Biochemist: The target is a peptidyl-prolyl cis-trans isomerase: MAKEASGNVYFDVYANEESLGRIVMKLEDDIVPKTAKNFRTLCERPKGEGYKGSTFHRIIPGFMVQGGDYTAHNGTGGRSIYGEKFPDENFELKHTKEGILSMANCGAHTNGSQFFITLGKTQWLDEKHVVFGEVVEGMDVVHKIAKYGSESGQVKKGYRIEIRDCGVLGSN

The starting minibinder is: MKKEFSEKQKEKLKEILEELGVDDDVDEFIEDYQELYPDDNAGGVDLSFILDYLMNTDDPEDYENAAKVLRAYVRAVKRAKKKR

In silico complex, binder last:
């Protein structure tokens, strides 16, 4: 009962003006409370201050879809709610399957706001990237996002893959 | 702050390059990779992780999963090089 305030989070994803659908994600608040709090908080912030209006800027089919750079929109930016970067909290959760939610980084202890969702098992990232959740609904939407990527990670020319809306389920 | 690669890592990368018919020098490929993926774990940390994993895993499925991503990186670097 006391944990109902830590509900699942969602993204409503668009390719340009076409809805791809909703992704719902469970965050592992008990295992990685600081990392989960960062992600949930950025889902709640208004456009320009968190994930709302940001994009999936690096999409590699068969590997992962990456987003969360809400300041530079190209992989060079983003920041956490704690400051520019925060430490790797732990590596208890592993990259075991598609739909794993994990932090992007620039090396040890450089977590900001960028994250990725796996499109398969990516075990070589274990002990290097902090896993903090998983997709529980809308994996078909993640697969739709993947179709707009490329081996270089560049998004298909003419398309912007946007988190048009996001938030915490059960919140008003 | 470019990542240095071990001789074993370079040998594994050379093996993959040869499998794909890529005759590039290993050091040239690493430089081109780091230019294409400047935000990918400090200029090649992700490539280093994949190479280490491929050298140390004896599970064929795990090997193939990592190798698919490495081969995609190789093709992407080659494609980007042709545009120069």
């Amino acid at each position: 009962m006391a944990k109902e305030a830590s509900g699942n989070v969602y993204f409503d994803v668009y390719a340009n003006e076409e809805s791809l659908g909703r992704i719902v994600m469970k965050l592992e608040d008990d295992i990685v409370p600081k990392t989960a709090k960062n992600f949930r908080t950025l889902c709640e912030r208004p456009k320009g201050e968190g994930y709302k209006g940001s994009t999936f800027h690096r999409i590699i089919p068969g590997f992962m879809v990456q987003g969360g750079d809400y300041t530079a929109h190209n992989g060079t930016g983003g920041r956490s709610i704690y400051g520019e970067k925060f430490p790797d909290e732990n590596f208890e959760l592993k990259h075991t399957k598609e739909g794993i939610l994990s932090m992007a980084n620039c090396g040890a202890h450089t977590n900001g706001s960028q994250f990725f969702i796996t499109l398969g098992k990516t075990q070589w990232l274990d002990e290097k990237h902090v896993v903090f959740g998983e997709v529980v609904e809308g994996m078909d939407v993640v697969h739709k996002i993947a179709k707009y990527g490329s081996e270089s990670g560049q998004v298909k020319k003419g398309y912007r893959i946007e988190i048009r809306d996001c938030g915490v389920l059960g919140s008003n | 702050m470019k990542k240095e690669f071990s001789e074993k890592q370079k040998e594994k990368l050379k093996e993959i390059l040869e499998e794909l018919g890529v005759d590039d020098d290993v050091d040239e490929f690493i430089e081109d990779y780091q230019e294409l993926y400047p935000d990918d774990n400090a200029g090649g940390v992700d490539l280093s992780f994949i190479l280490d994993y491929l050298m140390n895993t004896d599970d064929p499925e795990d090997y193939e999963n990592a190798a698919k991503v490495l081969r995609a990186y190789v093709r992407a670097v080659k494609r980007a090089k042709k545009k120069r």

Structural biologist: All the structures and binding effects here are computed estimates, which would need experiments to confirm them.

Biochemist: Does D46->W + A66->F improve the binder's affinity for the target?

Structural biologist: No, predicted affinity drops. Binder D46 lies at the edge of target R58, F63 and L125, while binder A66 rests against target W124. The larger rings may not fit there, but the variant has no reliable bound model to show which is at fault.

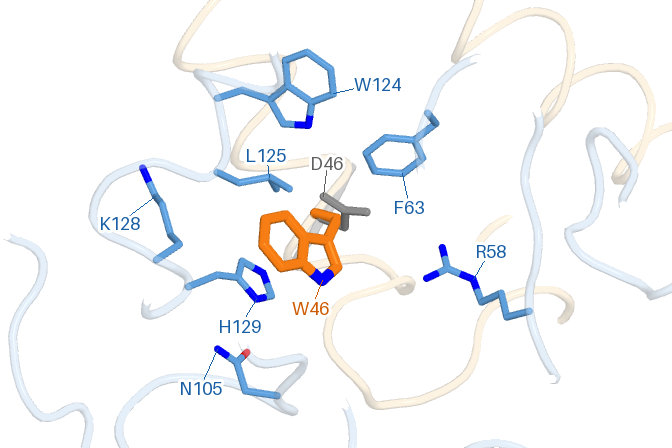
Binder D46->W near target R58, F63 and L125, with the old side chain gray, the new one orange and target residues blue. In every panel, a dashed line is a polar contact in that particular model; the text goes by what most predictions agree on, which may be fewer bonds.

Biochemist: Is Y37->F + N41->T + Y53->L an improvement over the starting design?

Structural biologist: No, it is a predicted step backward. The replacements remove the tyrosine hydroxyls that hydrogen-bond to target Q123 and the backbone of target E151, and alter a loop residue near target N105 and C106. The variant's placement is uncertain, so no single cause stands out.

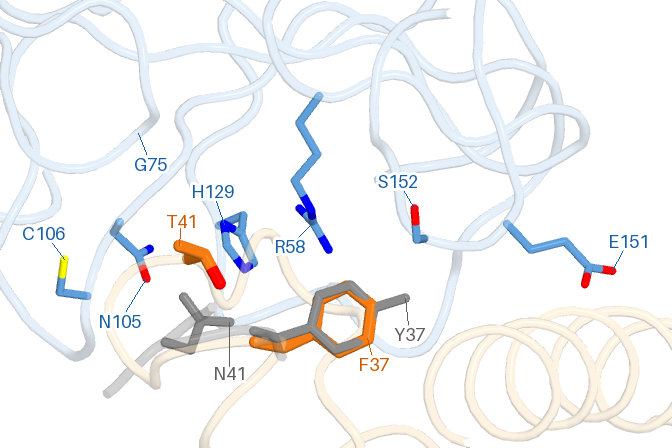
Binder N41->T + Y37->F, with target N105, C106, E151 and S152.

Biochemist: Would A42->L + N65->W bind more weakly or more strongly?

Structural biologist: More weakly, the prediction says. Binder A42 has no consistent partner, and N65 only grazes target Q123 and W124. Neither has much contact to lose, so added bulk is a possible cause, though there is no dependable complex to inspect.

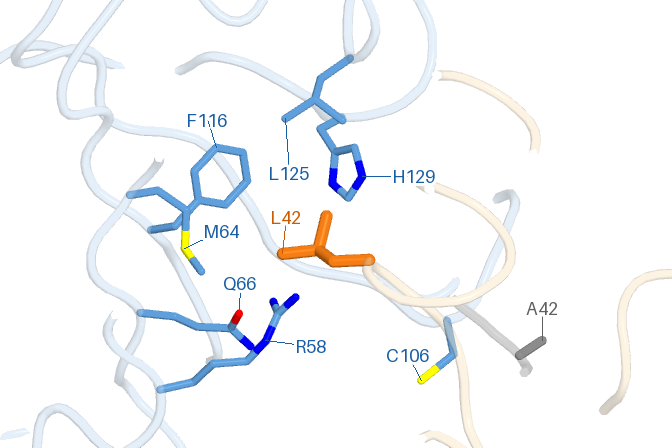
Binder A42->L, with target M64, F116 and H129.

Biochemist: How does Y53->N + A66->W compare with the starting design?

Structural biologist: It is expected to underperform. Asparagine lacks the ring that binder Y53 lays against target Q123 and W124, and tryptophan may crowd the spot where binder A66 meets that same W124. Both are inferences, since the variant cannot be placed reliably.

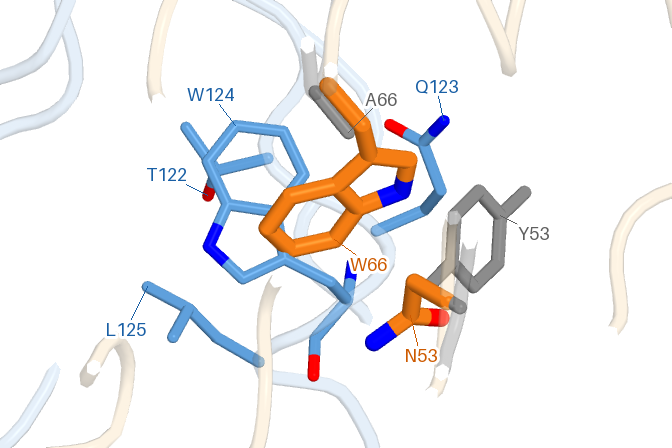
Binder Y53->N + A66->W, with target Q123 and W124.

Biochemist: Should D39->E + R79->K count as a gain-of-binding variant?

Structural biologist: No, predicted binding is about neutral. Both charges are preserved, yet binder position 39 trades target G75 for a faint contact with C106, and lysine loses the arginine's salt bridge to target E151. Binder D62 also loses a hydrogen bond to target Q123. New packing of binder Y73 against target I60 may compensate. The starting design stays.

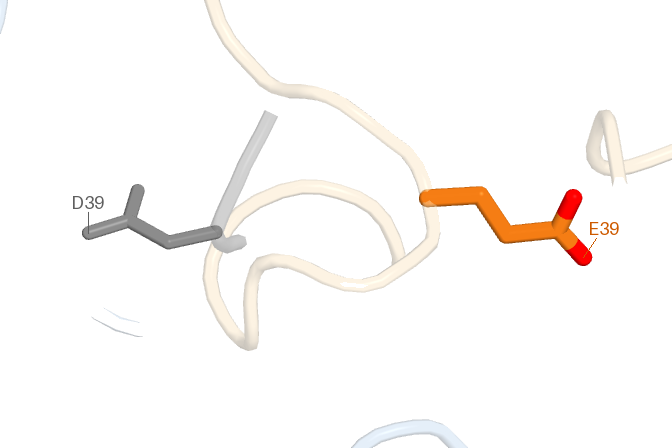
Binder D39->E in close-up.

Biochemist: Does A42->Y + I50->V + A66->M + Y73->K improve affinity?

Structural biologist: No, computed affinity falls. Binder I50 and A66 both lean on target W124, and one shrinks as the other grows. The variant also adds a ring to the loop and a positive charge near target R58, I60 and F63. Without a trustworthy bound structure, I cannot separate these effects.

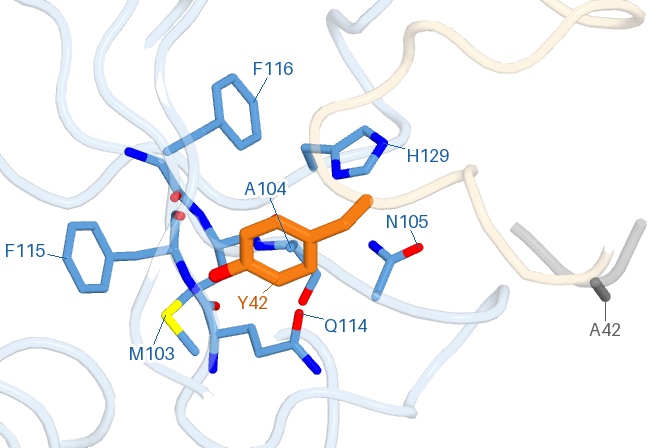
Binder A42->Y, with target A104, N105, F116 and H129.

Biochemist: Is D40->L + F49->W an improvement?

Structural biologist: No, it is predicted to be on par. Tryptophan lies against target K128 as phenylalanine does, and the previously unengaged position 40 now skims target G75, T76 and C106. The binder's G44 backbone gains a hydrogen bond to target W124, and its Y73 meets target I60. These additions bring no clear benefit, and neither replacement is kept.

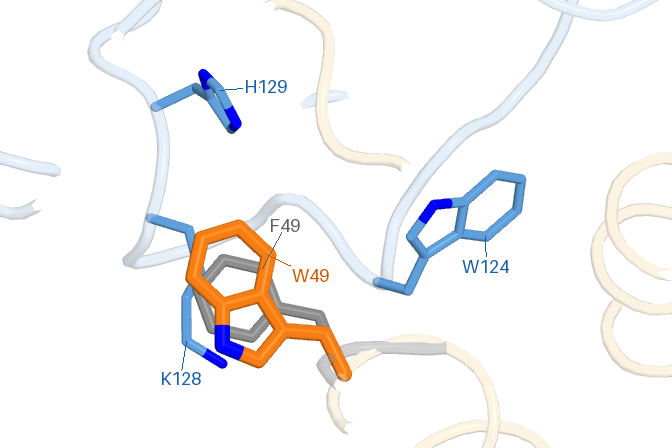
Binder F49->W, with target W124, K128 and H129.

Biochemist: Would V45->R + Y73->M bind more weakly or more strongly?

Structural biologist: Far more strongly, by prediction. Binder V45, in helix 3, has no lasting contact, whereas the long arginine hydrogen-bonds to target N105 and lies against G107. Binder position 73 stays marginal, with methionine just brushing target F63. The contacts point to arginine reaching a polar loop, although its effect is not isolated. Both replacements carry forward.

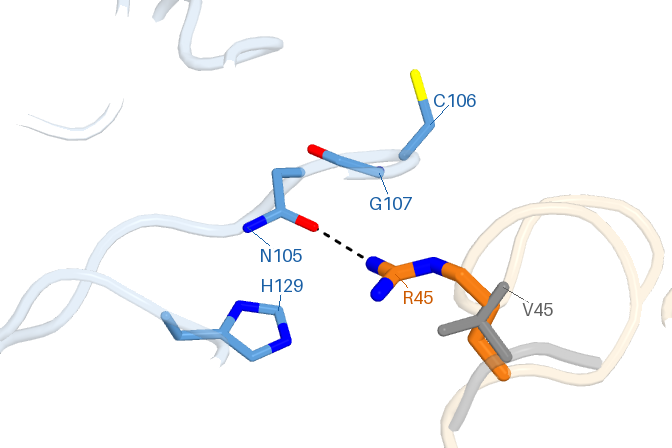
Binder V45->R, with target N105, C106 and G107.

Biochemist: How does L36->K + D39->L + R79->Y compare with the best design so far?

Structural biologist: It underperforms in the prediction. Tyrosine cannot keep binder R79's salt bridge to target E151, position 36 loses its light touch on target S152, and position 39 remains peripheral. The binder also shifts, and its D40 loses a salt bridge to target R58. Lost charge pairing is a plausible explanation.

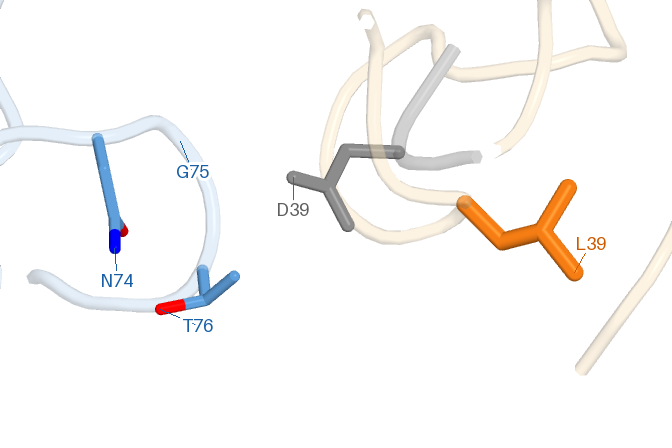
Binder D39->L, with target N74, G75 and T76.

Biochemist: Should D40->H + Y53->L + M73->F count as a gain of binding?

Structural biologist: Yes, it gains predicted binding. Histidine gives up the salt bridge to target R58 and settles against G75 and T76. Leucine still covers target Q123 and W124 without the tyrosine's hydrogen bond, and phenylalanine engages target F63 more fully than methionine.

As the binder shifts, its D46, F49 and D62 gain packing against target F63, W124 and Q123, respectively. A closer fit may outweigh the lost polar bonds. All three replacements are kept.

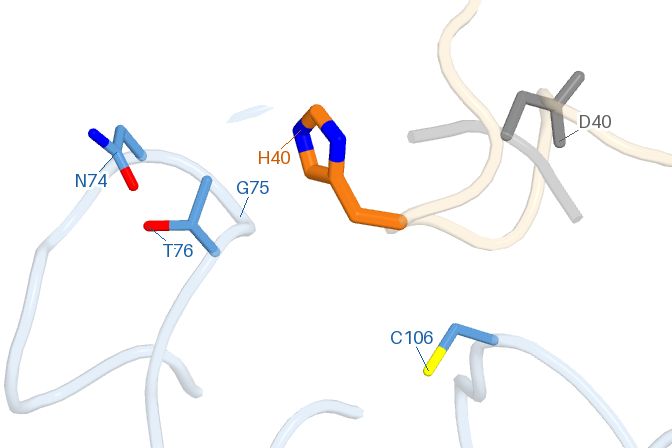
Binder D40->H, with target G75, T76 and C106.

Biochemist: Does D39->T + A42->L + F73->L improve affinity?

Structural biologist: No, modelled affinity drops. Binder position 39 stays at the fringe, while leucine at 42 adds target M64 and H129 to alanine's contact with F116. Position 73 leaves target F63 for I60. Losing that aromatic pairing may hurt, or the extra contacts at 42 may reflect crowding.

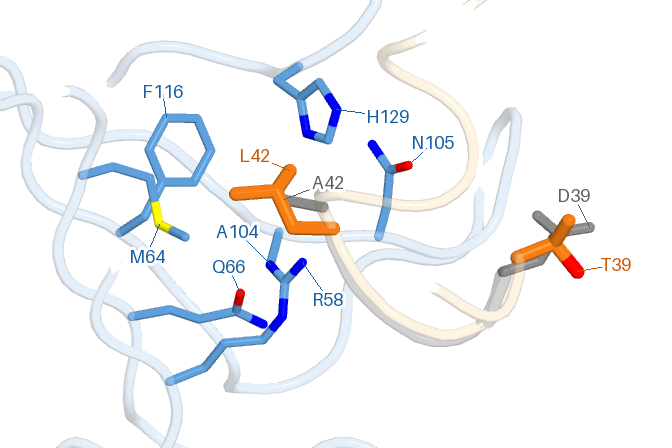
Binder D39->T + A42->L, with target M64, F116 and H129.

Biochemist: Is Y37->F + D46->E + N65->D + A72->I an improvement over the best design so far?

Structural biologist: Yes, a predicted improvement. Glutamate, one carbon longer than aspartate, forms a salt bridge with target R58 while staying against F63. Binder D65 turns a glancing contact into a hydrogen bond with target Q123, and isoleucine reaches target G62 as well as E151. The binder's N41 backbone also gains a hydrogen bond to target R58.

Phenylalanine loses the bond to target E151's backbone but stays on S152. All four replacements carry forward, with no way to credit one alone.

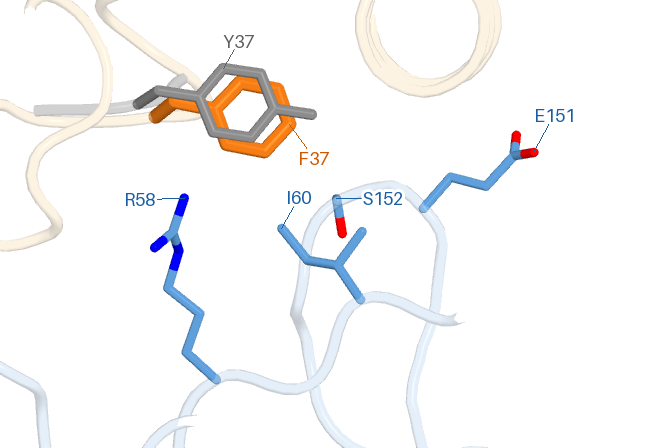
Binder Y37->F, with target E151 and S152.

Biochemist: Would G43->M + F49->S bind more weakly or more strongly?

Structural biologist: Weaker binding is expected. Methionine reaches target R58 where glycine has no regular partner, and serine retains contact with target W124 and K128, even hydrogen-bonding to the lysine. However, binder N41 lets go of target R58, and binder H40 of target G75. Disturbing that loop, or removing the ring, may cost more than the new contacts return.

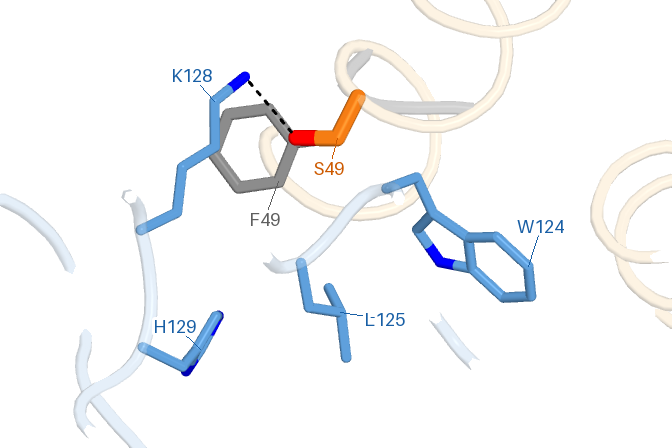
Binder F49->S, with target W124 and K128.

Biochemist: How does F49->M + L53->H + V69->E + A76->S compare with the best design so far?

Structural biologist: It is predicted to underperform by a wide margin. Binder F49, L53 and V69 all surround target W124, with V69 also meeting target F63, and binder A76 sits against target E151 and S152. A charge between those aromatic rings could be especially costly, but no credible bound arrangement emerges to confirm it.

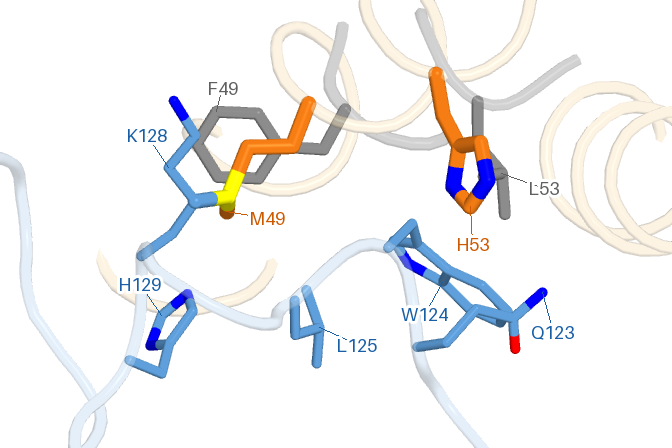
Binder F49->M + L53->H, with target Q123, W124 and K128.

Biochemist: Should F37->Y + R45->V + F49->D + D65->K count as a gain of binding?

Structural biologist: No, it loses a great deal of predicted binding. Valine meets target R58 and F63, abandoning arginine's hold on N105, C106 and G107. Aspartate forms a salt bridge with target K128 but leaves W124. Lysine loses the hydrogen bond to target Q123 and lies beside the like-charged K121.

Binder E46 also loses its salt bridge to target R58, and binder H40 and N41 lose packing. Tyrosine's restored bond to the target E151 backbone apparently cannot offset all this.

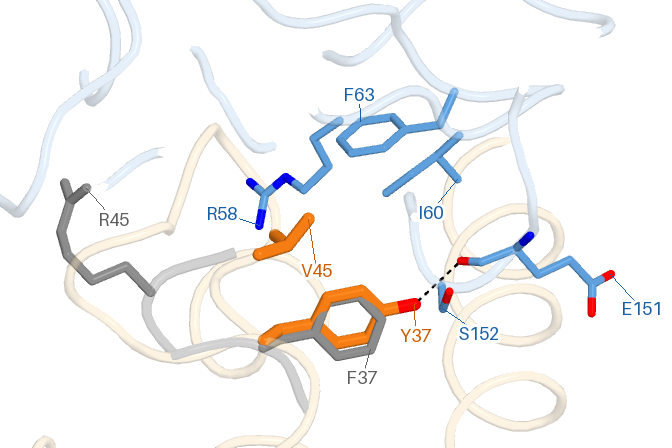
Binder F37->Y + R45->V, with target R58, F63, E151 and S152.

Biochemist: Does R45->G + E46->F + D65->G + I72->L improve affinity?

Structural biologist: No, predicted affinity drops sharply. The variant removes the side chains bonding to target N105, R58 and Q123, and reshapes the one against G62 and E151. Glycine can also destabilize helices. These remain possible causes, because the binder's position is unresolved.

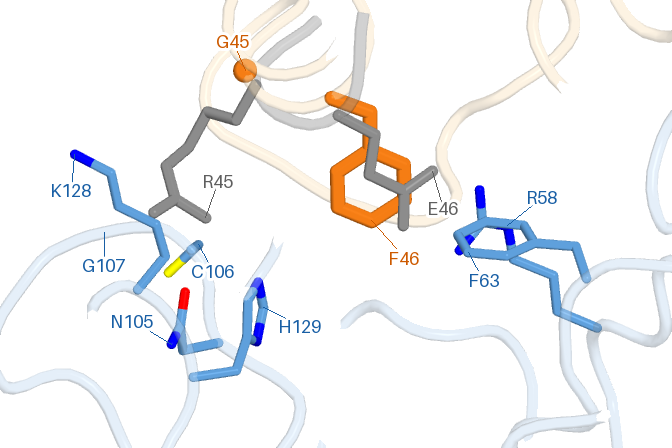
Binder R45->G + E46->F, with target R58, F63, N105 and G107.

Biochemist: Is F37->L + D39->N + I50->V + D62->P an improvement?

Structural biologist: No, computed binding is on par. Leucine and valine preserve the contacts with target S152 and W124. Proline loses the salt bridge to target K121 and the hydrogen bond to Q123, but binder E61 takes over the bridge. Binder N39 picks up target R58 as binder N41 releases it, and binder L36 leaves target S152. Neighbors seem to cover some of the losses, and the variant is not carried forward.

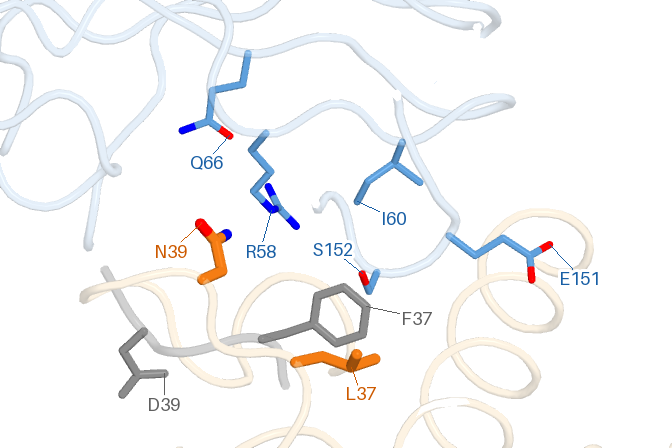
Binder F37->L + D39->N, with target R58 and S152.

Biochemist: Would H40->L + F49->W + L53->T + F73->V bind more weakly or more strongly?

Structural biologist: Much more weakly, according to the prediction. Threonine scarcely reaches target Q123 and W124, and valine loses target F63. Hydrogen bonds from binder N41 to target R58 and binder D65 to target Q123 disappear too. Leucine at 40 trades target G75 for C106, and tryptophan adds target L125, so I mainly suspect the shortened side chains at 53 and 73.

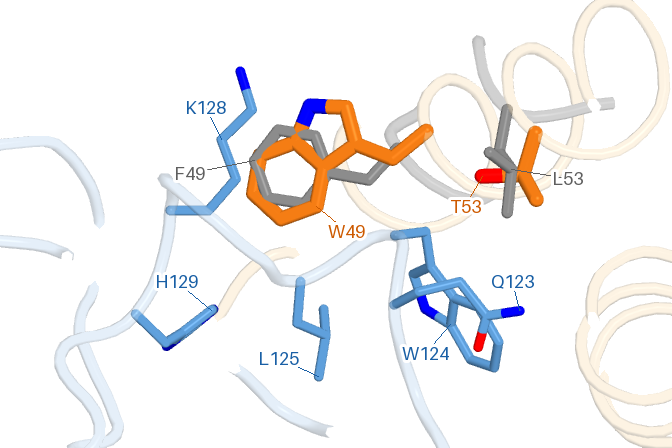
Binder F49->W + L53->T, with target Q123, W124, L125 and K128.

Biochemist: Which design is best overall?

Structural biologist: The one carrying Y37->F + D40->H + V45->R + D46->E + Y53->L + N65->D + A72->I + Y73->F. It has a confidently modelled interface and is predicted to bind far better than the start.

Its sequence is: MKKEFSEKQKEKLKEILEELGVDDDVDEFIEDYQELFPDHNAGGRELSFILDLLMNTDDPEDYEDAAKVLRIFVRAVKRAKKKR

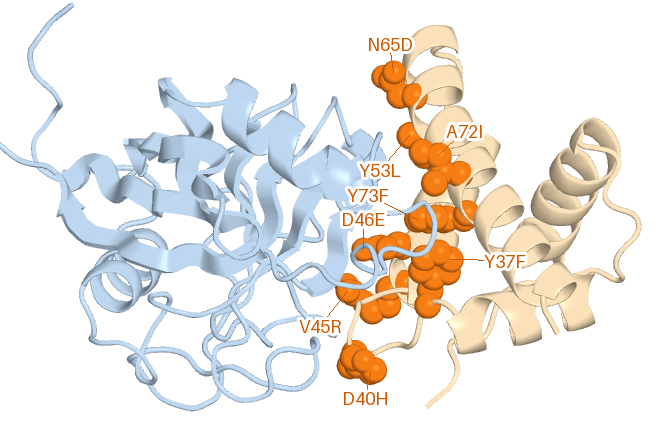
The whole final complex, with the target pale blue, the binder pale orange and side chains that differ from the start as orange spheres.

Biochemist: What does this target want from a binder?

Structural biologist: The predictions favor a nonpolar cover over target W124 and F63, supplied by binder F49, I50, L53, A66, V69 and F73. Around it they favor polar side chains with enough reach: binder R45 to target N105, binder E46 to target R58, binder D62 and D65 to the target's K121 and Q123 patch, and binder R75 and R79 to target E151. At the edges, binder H40 fits against target G75 and T76, while nonpolar binder residues at 36, 37, 72 and 76 line target E151 and S152.

They disfavor enlarging binder A42 or A66, putting charge at 49 or 69, shrinking 53 and 73 together, and removing R45. Those warnings are tentative, since each comes from combined replacements. Binder positions 37, 39 and 62 appear more forgiving. Overall, the predictions favor keeping the aromatic patch covered and its polar rim paired over simply adding bulk or contacts.